# Mutations in a nanobody directed at a PIN domain protein

The target was a PIN domain protein from the Bacteroidota/Chlorobiota group.

Target sequence: MIVVDTNVICNLYFPSNQTEAVEKVYKKMPLWAVPFLWRSEFRNAATLYFRRGILTLDAVKDATARAEEFLWGYEEMIESDEVFELVKKSTCSASDCEFVALAMRLSTKLITYDKKLSGSFLRWRYIRISS

Starting nanobody, numbered sequentially along the chain: QVQLVESGGGVVQAGGSLRLSCAASGSTYYIYQMAWYRQAPGNVRRLVAAITGPFSTTNYEDSVRGRFTISRDNAENTVSLQMNSLKPEDTAIYYCNVLAVSRDDNDYVTSWGQGTQVTVSS

Here is the predicted structure of the unmutated complex.
């Protein structure tokens, strides 16, 4: 089981030049865990795909439903104290710290595209997907 | 550009079967979705079936569900539409469609085939 940030999920379910790389991660490590925050972030990304005319509204709704079904039972509440301990140690957003907190709780890797996140938490186990 | 080559149209009796095929070429593109649309005379072009994303998720128009099967060969970037139990109302020009993204940048391309006629006689 690994933790992924929301951009990794988006690159799996929406068209992207990163989709093939994320497909390889999924095939190798198919069990993903996330904070519940991913739902709001994913919906925001889905909205951009719709408004840019890349996907229809029905397509983004379907992709959203499939992603929610895929992650069902692997979503976790992150406590405020867990977040603020990480905020104290970094310049990363509270939202980014939720993903780090979950990876630490599960004693596993965080898959992310975020250079700031990997740079701020170098002693933690990160796998950054090369763009 | 993604180039599309369609085949398999023709004339068939009601209750018969046809298989449409479409091959996409363009090595610099990731093919995200392959689809079939159809257009009857005097009507707008409408989606018939699509196969999408890394999981080959299928979607069908209600009137063809259970009769038509879309499938994709990712190694050859080929989509097929198996059309069974054909009805006269299935008569239309069928178009292959592709949504792709450039591997070099994040540019999106939609490409259409030339269309192939399917005629179902009663």

All structures and effects on binding described here came from computation rather than experiment.

## Y to F at position 30 and D to E at position 105

Mutating Y to F at position 30 and D to E at position 105 was predicted to impair binding severely. In CDR1, Y30 had rested against target T19 and E20 and hydrogen-bonded to E23, which phenylalanine's side chain cannot do. D105, in CDR3, had only grazed target N17. No reliable pose emerged, neither mutation could be singled out, and the starting design remained the current lead.

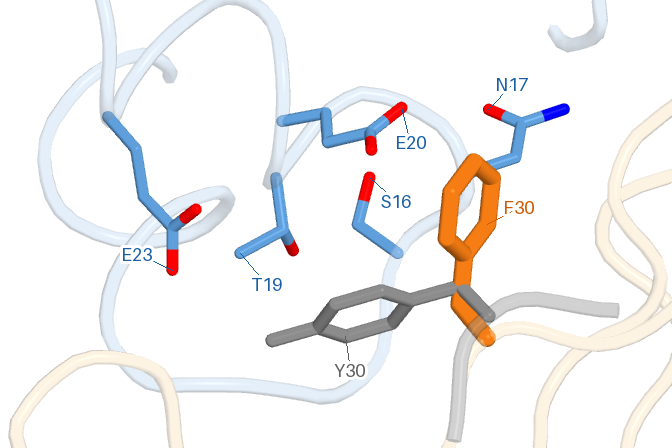
Y to F at position 30 near target T19, E20 and E23, with the old side chain gray, the new one orange and target residues blue. Only one of the repeated predictions is pictured each time, with dashes for its possible hydrogen bonds; some don't hold up in repeat predictions, and the text doesn't count them.

## V to Y at position 101

With V to Y at position 101, predicted affinity fell sharply. This CDR3 valine had packed against target S16, where a large aromatic ring may not fit. The mutant could not be placed confidently and was dropped.

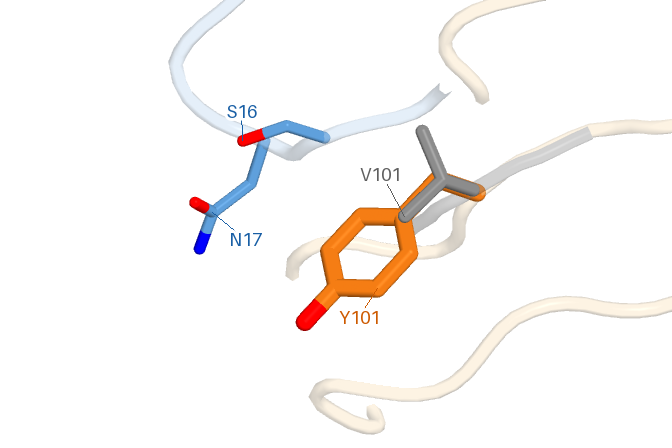
V to Y at position 101, overlaid on the earlier pose beside target S16 and N17.

## V to G at position 101

The V to G mutant at position 101 was predicted to bind far more weakly, and was discarded without a dependable pose. Glycine removes the side chain that met target S16 and probably loosens the loop.

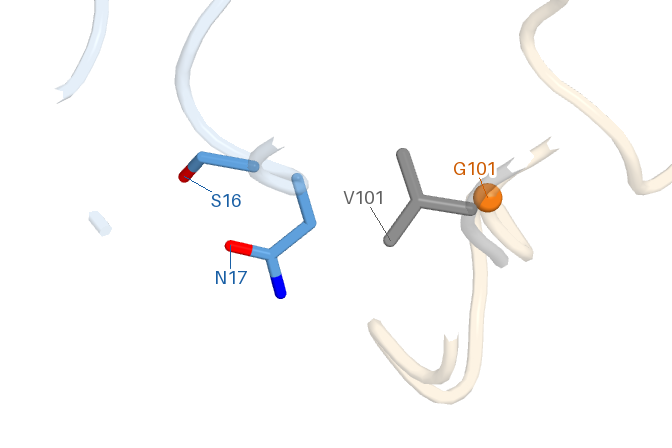
V to G at position 101, overlaid on the earlier pose beside target S16 and N17.

## T to V at position 57

Changing T to V at position 57 left predicted affinity essentially unchanged. These similarly shaped residues both packed against target R66 from CDR2, suggesting that the threonine hydroxyl contributed little. The current lead kept T57.

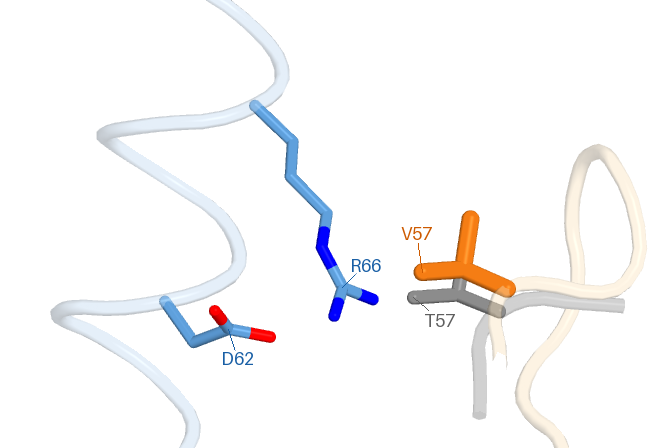
T to V at position 57, near target D62 and R66.

## V to N at position 101

V to N at position 101 was predicted to weaken binding greatly and was rejected. The pose became uncertain, perhaps because a polar amide cannot reproduce valine's compact, nonpolar fit against target S16.

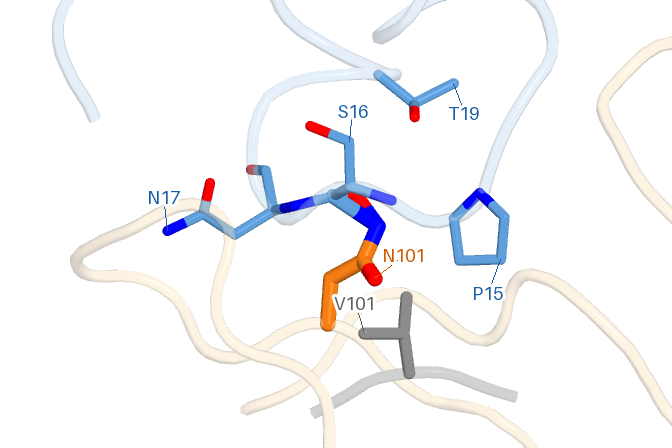
V to N at position 101, with target P15, S16, N17 and T19.

## T to I at position 28 and T to Y at position 57

Predicted affinity dropped steeply with T to I at position 28 and T to Y at position 57. T28, in CDR1, had made no consistent target contact, while T57 had lain against target R66. Without a trustworthy pose the cause was unclear, and the pair was set aside.

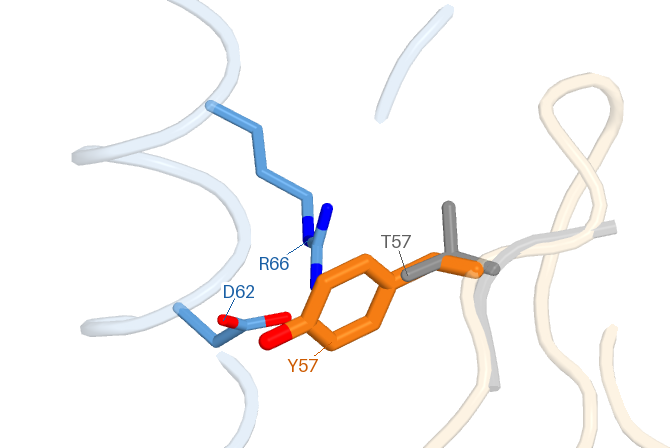
T to Y at position 57, overlaid on the earlier pose near target D62 and R66.

## V to I at position 101 and S to A at position 102

Combining V to I at position 101 with S to A at position 102 was predicted to impair binding heavily. V101 had contacted target S16, and S102 had brushed target N17. Either the added bulk or the missing hydroxyl could have disturbed CDR3, but no credible pose was obtained. Neither mutation was kept.

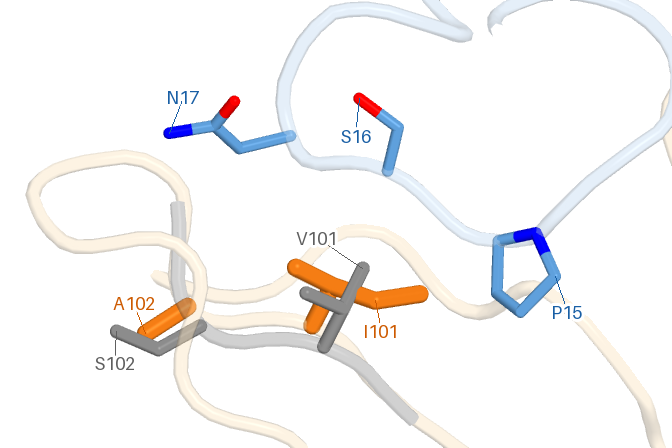
V to I at position 101 and S to A at position 102, beside target P15, S16 and N17.

## Y to F at position 32 and T to Y at position 57

The mutant carrying Y to F at position 32 and T to Y at position 57 was predicted to bind more tightly and became the current lead. In CDR1, F32 gave up tyrosine's hydrogen bond to the target Y13 backbone but packed against that residue, as well as F14 and P15 as before. Y57 still met target R66 and now reached Y13, adding packing and a hydrogen bond.

Elsewhere, binder P54 and F55 gained contacts with target T19 and F70, respectively, and the binder T58 backbone hydrogen-bonded to target R66, while binder Y30 lost its bond to E23. Closer aromatic packing around target Y13 plausibly explained the gain, though neither mutation was tested alone. Evidently Y57 could be accommodated, so the earlier loss may have involved I28 or the retained Y32.

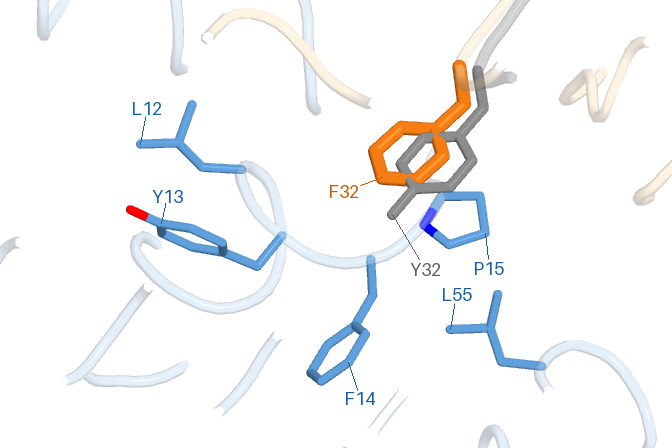
Y to F at position 32, with target L12, Y13, F14 and P15.

## F to L at position 32

F to L at position 32 caused a large fall in predicted affinity and was not retained. The mutant had no convincing pose. Leucine is hydrophobic but lacks the broad ring that had covered target Y13, F14 and P15, so shape probably mattered.

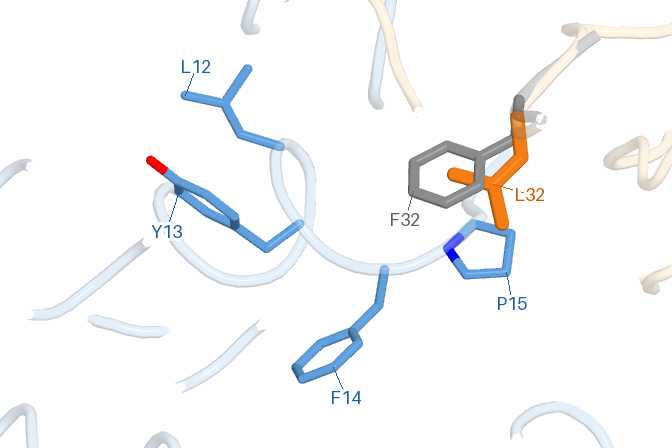
F to L at position 32, overlaid on the earlier pose near target Y13, F14 and P15.

## P to S at position 54

The P to S mutant at position 54 was predicted to bind more weakly. This CDR2 proline had packed against target L12, T19 and E23. Serine instead hydrogen-bonded to the L12 backbone and to E23, and binder Y30 regained its bond to E23. However, binder Y57 lost hold of target Y13, and binder F55 of target F70. The new polar contacts apparently did not repay the lost packing and rigidity, and proline stayed.

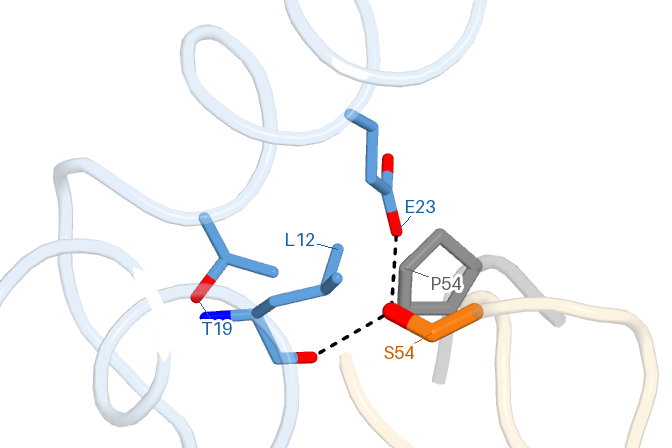
P to S at position 54, with target L12, T19 and E23.

## D to W at position 105

Mutating D to W at position 105 was predicted to impair binding markedly, and the mutant was abandoned with its pose unresolved. Aspartate's marginal contact with target N17 did not explain so large an effect.

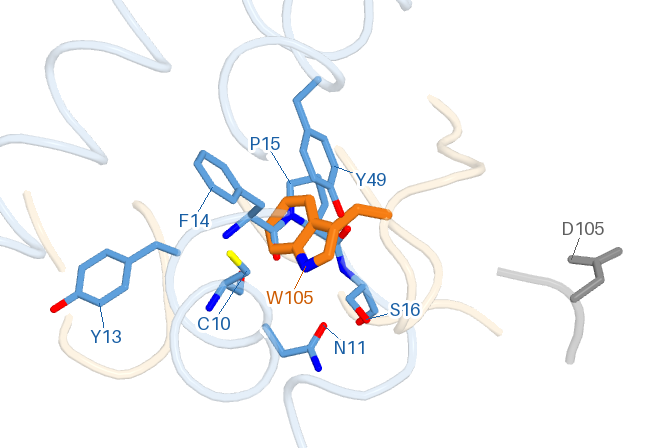
D to W at position 105, overlaid on the earlier pose near target Y13, F14, P15, S16 and Y49.

## V to A at position 101 and R to E at position 103

Together, V to A at position 101 and R to E at position 103 lowered predicted affinity drastically. In the current lead, V101 touched target P15, S16 and N17, while R103 formed a salt bridge with target E20 and a backbone hydrogen bond to N17. Alanine offers less packing, and glutamate might repel E20. With no reliable pose, these effects could not be separated, and both mutations were dropped.

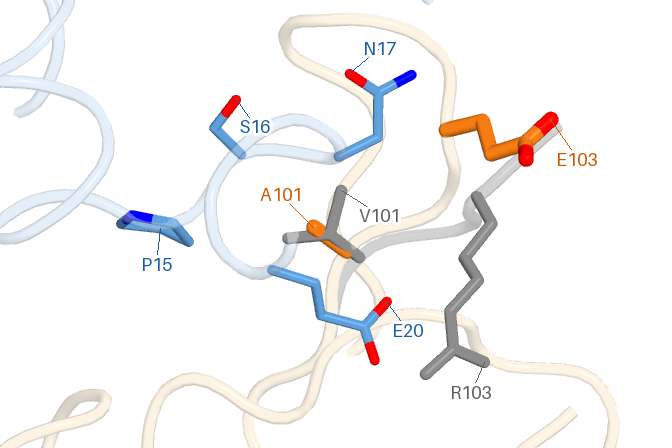
V to A at position 101 and R to E at position 103, overlaid on the earlier pose near target S16, N17 and E20.

## F to W at position 32

F to W at position 32 was predicted to improve binding, and this mutant became the current lead. Tryptophan preserved the packing against target Y13, F14 and P15 and extended it to L12 and T19. The larger ring seemed to fill this mostly nonpolar surface better, outweighing the loss of binder F55's contact with target F70 and binder R103's backbone bond to target N17.

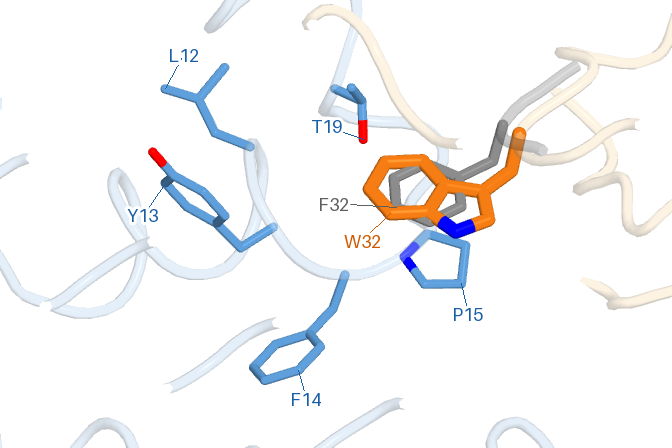
F to W at position 32, with target L12, Y13, F14, P15 and T19.

## D to G at position 105

With D to G at position 105, the nanobody was predicted to bind much more weakly, so aspartate was retained. Both residues merely skimmed target N17. However, neighbouring N106 lost its packing and hydrogen bond with N17, although binder R103 recovered its backbone bond there. Given the other losses involving this position, D105 may have helped shape CDR3.

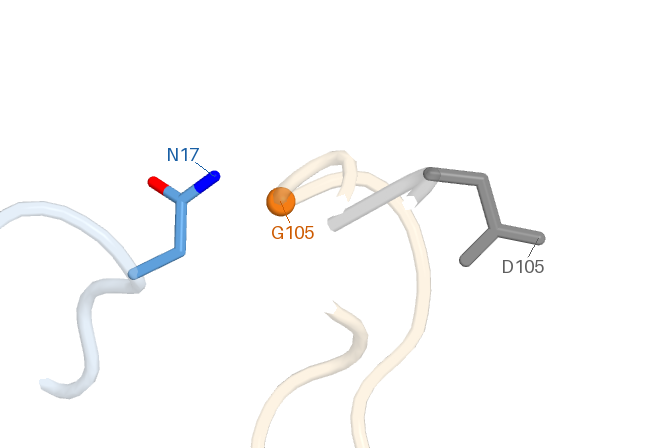
D to G at position 105 beside target N17, with the old binder overlaid on the new pose.

## R to N at position 103

Predicted affinity fell with R to N at position 103, and the mutation was not adopted. The shorter, neutral asparagine made a backbone hydrogen bond to target N17 but no salt bridge with E20. Binder Y108 also lost a hydrogen bond to target Y49. Arginine's reach and charge therefore appeared useful.

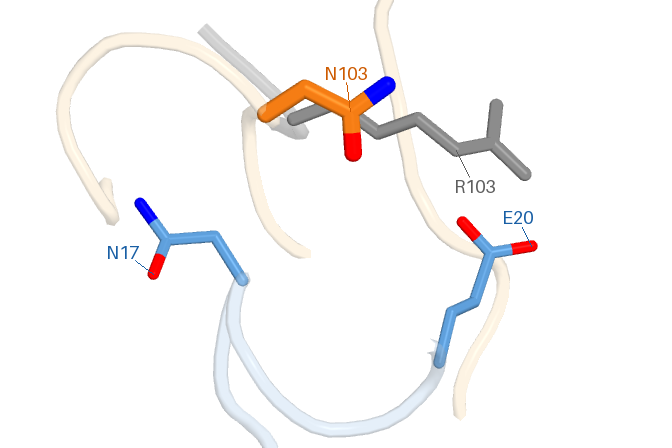
R to N at position 103, with target N17 and E20.

## The final design and the target's preferences

The best design carried Y to W at position 32 and T to Y at position 57. It had a confidently modelled interface and was predicted to bind far more tightly than the starting nanobody.

Final sequence: QVQLVESGGGVVQAGGSLRLSCAASGSTYYIWQMAWYRQAPGNVRRLVAAITGPFSYTNYEDSVRGRFTISRDNAENTVSLQMNSLKPEDTAIYYCNVLAVSRDDNDYVTSWGQGTQVTVSS

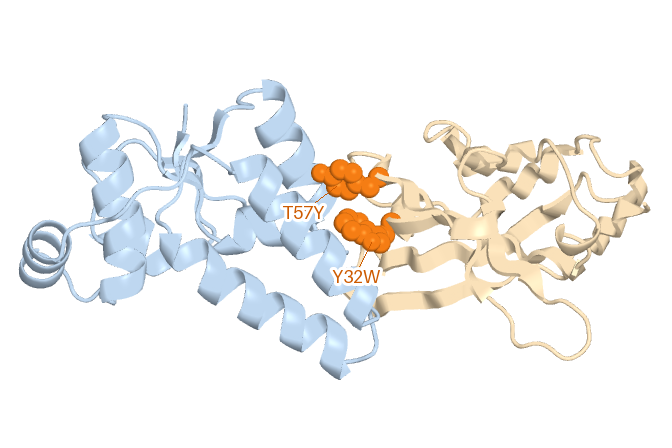
The final complex, with the target pale blue, the binder pale orange and the side chains at mutated positions 32 and 57 as orange spheres.

The predictions favored aromatic packing around target L12 to P15. Binder position 32 was best served by tryptophan, supported by Y57 against target Y13 and R66, and by rigid P54 against target T19 and E23. Binder Y30 also met target T19 and E20, and F55, never varied, covered target L12, Y13 and Y26.

In CDR3, the predictions favored compact, nonpolar V101 against target S16, positively charged R103 opposite E20, and aspartate at position 105. The unmutated N106 bonded to target N17, and Y108 to P15 and Y49. They argued against losing the ring at position 32, trading proline's packing for hydrogen bonds, removing the charge at 103, or replacing V101 or D105, however modest their contacts looked.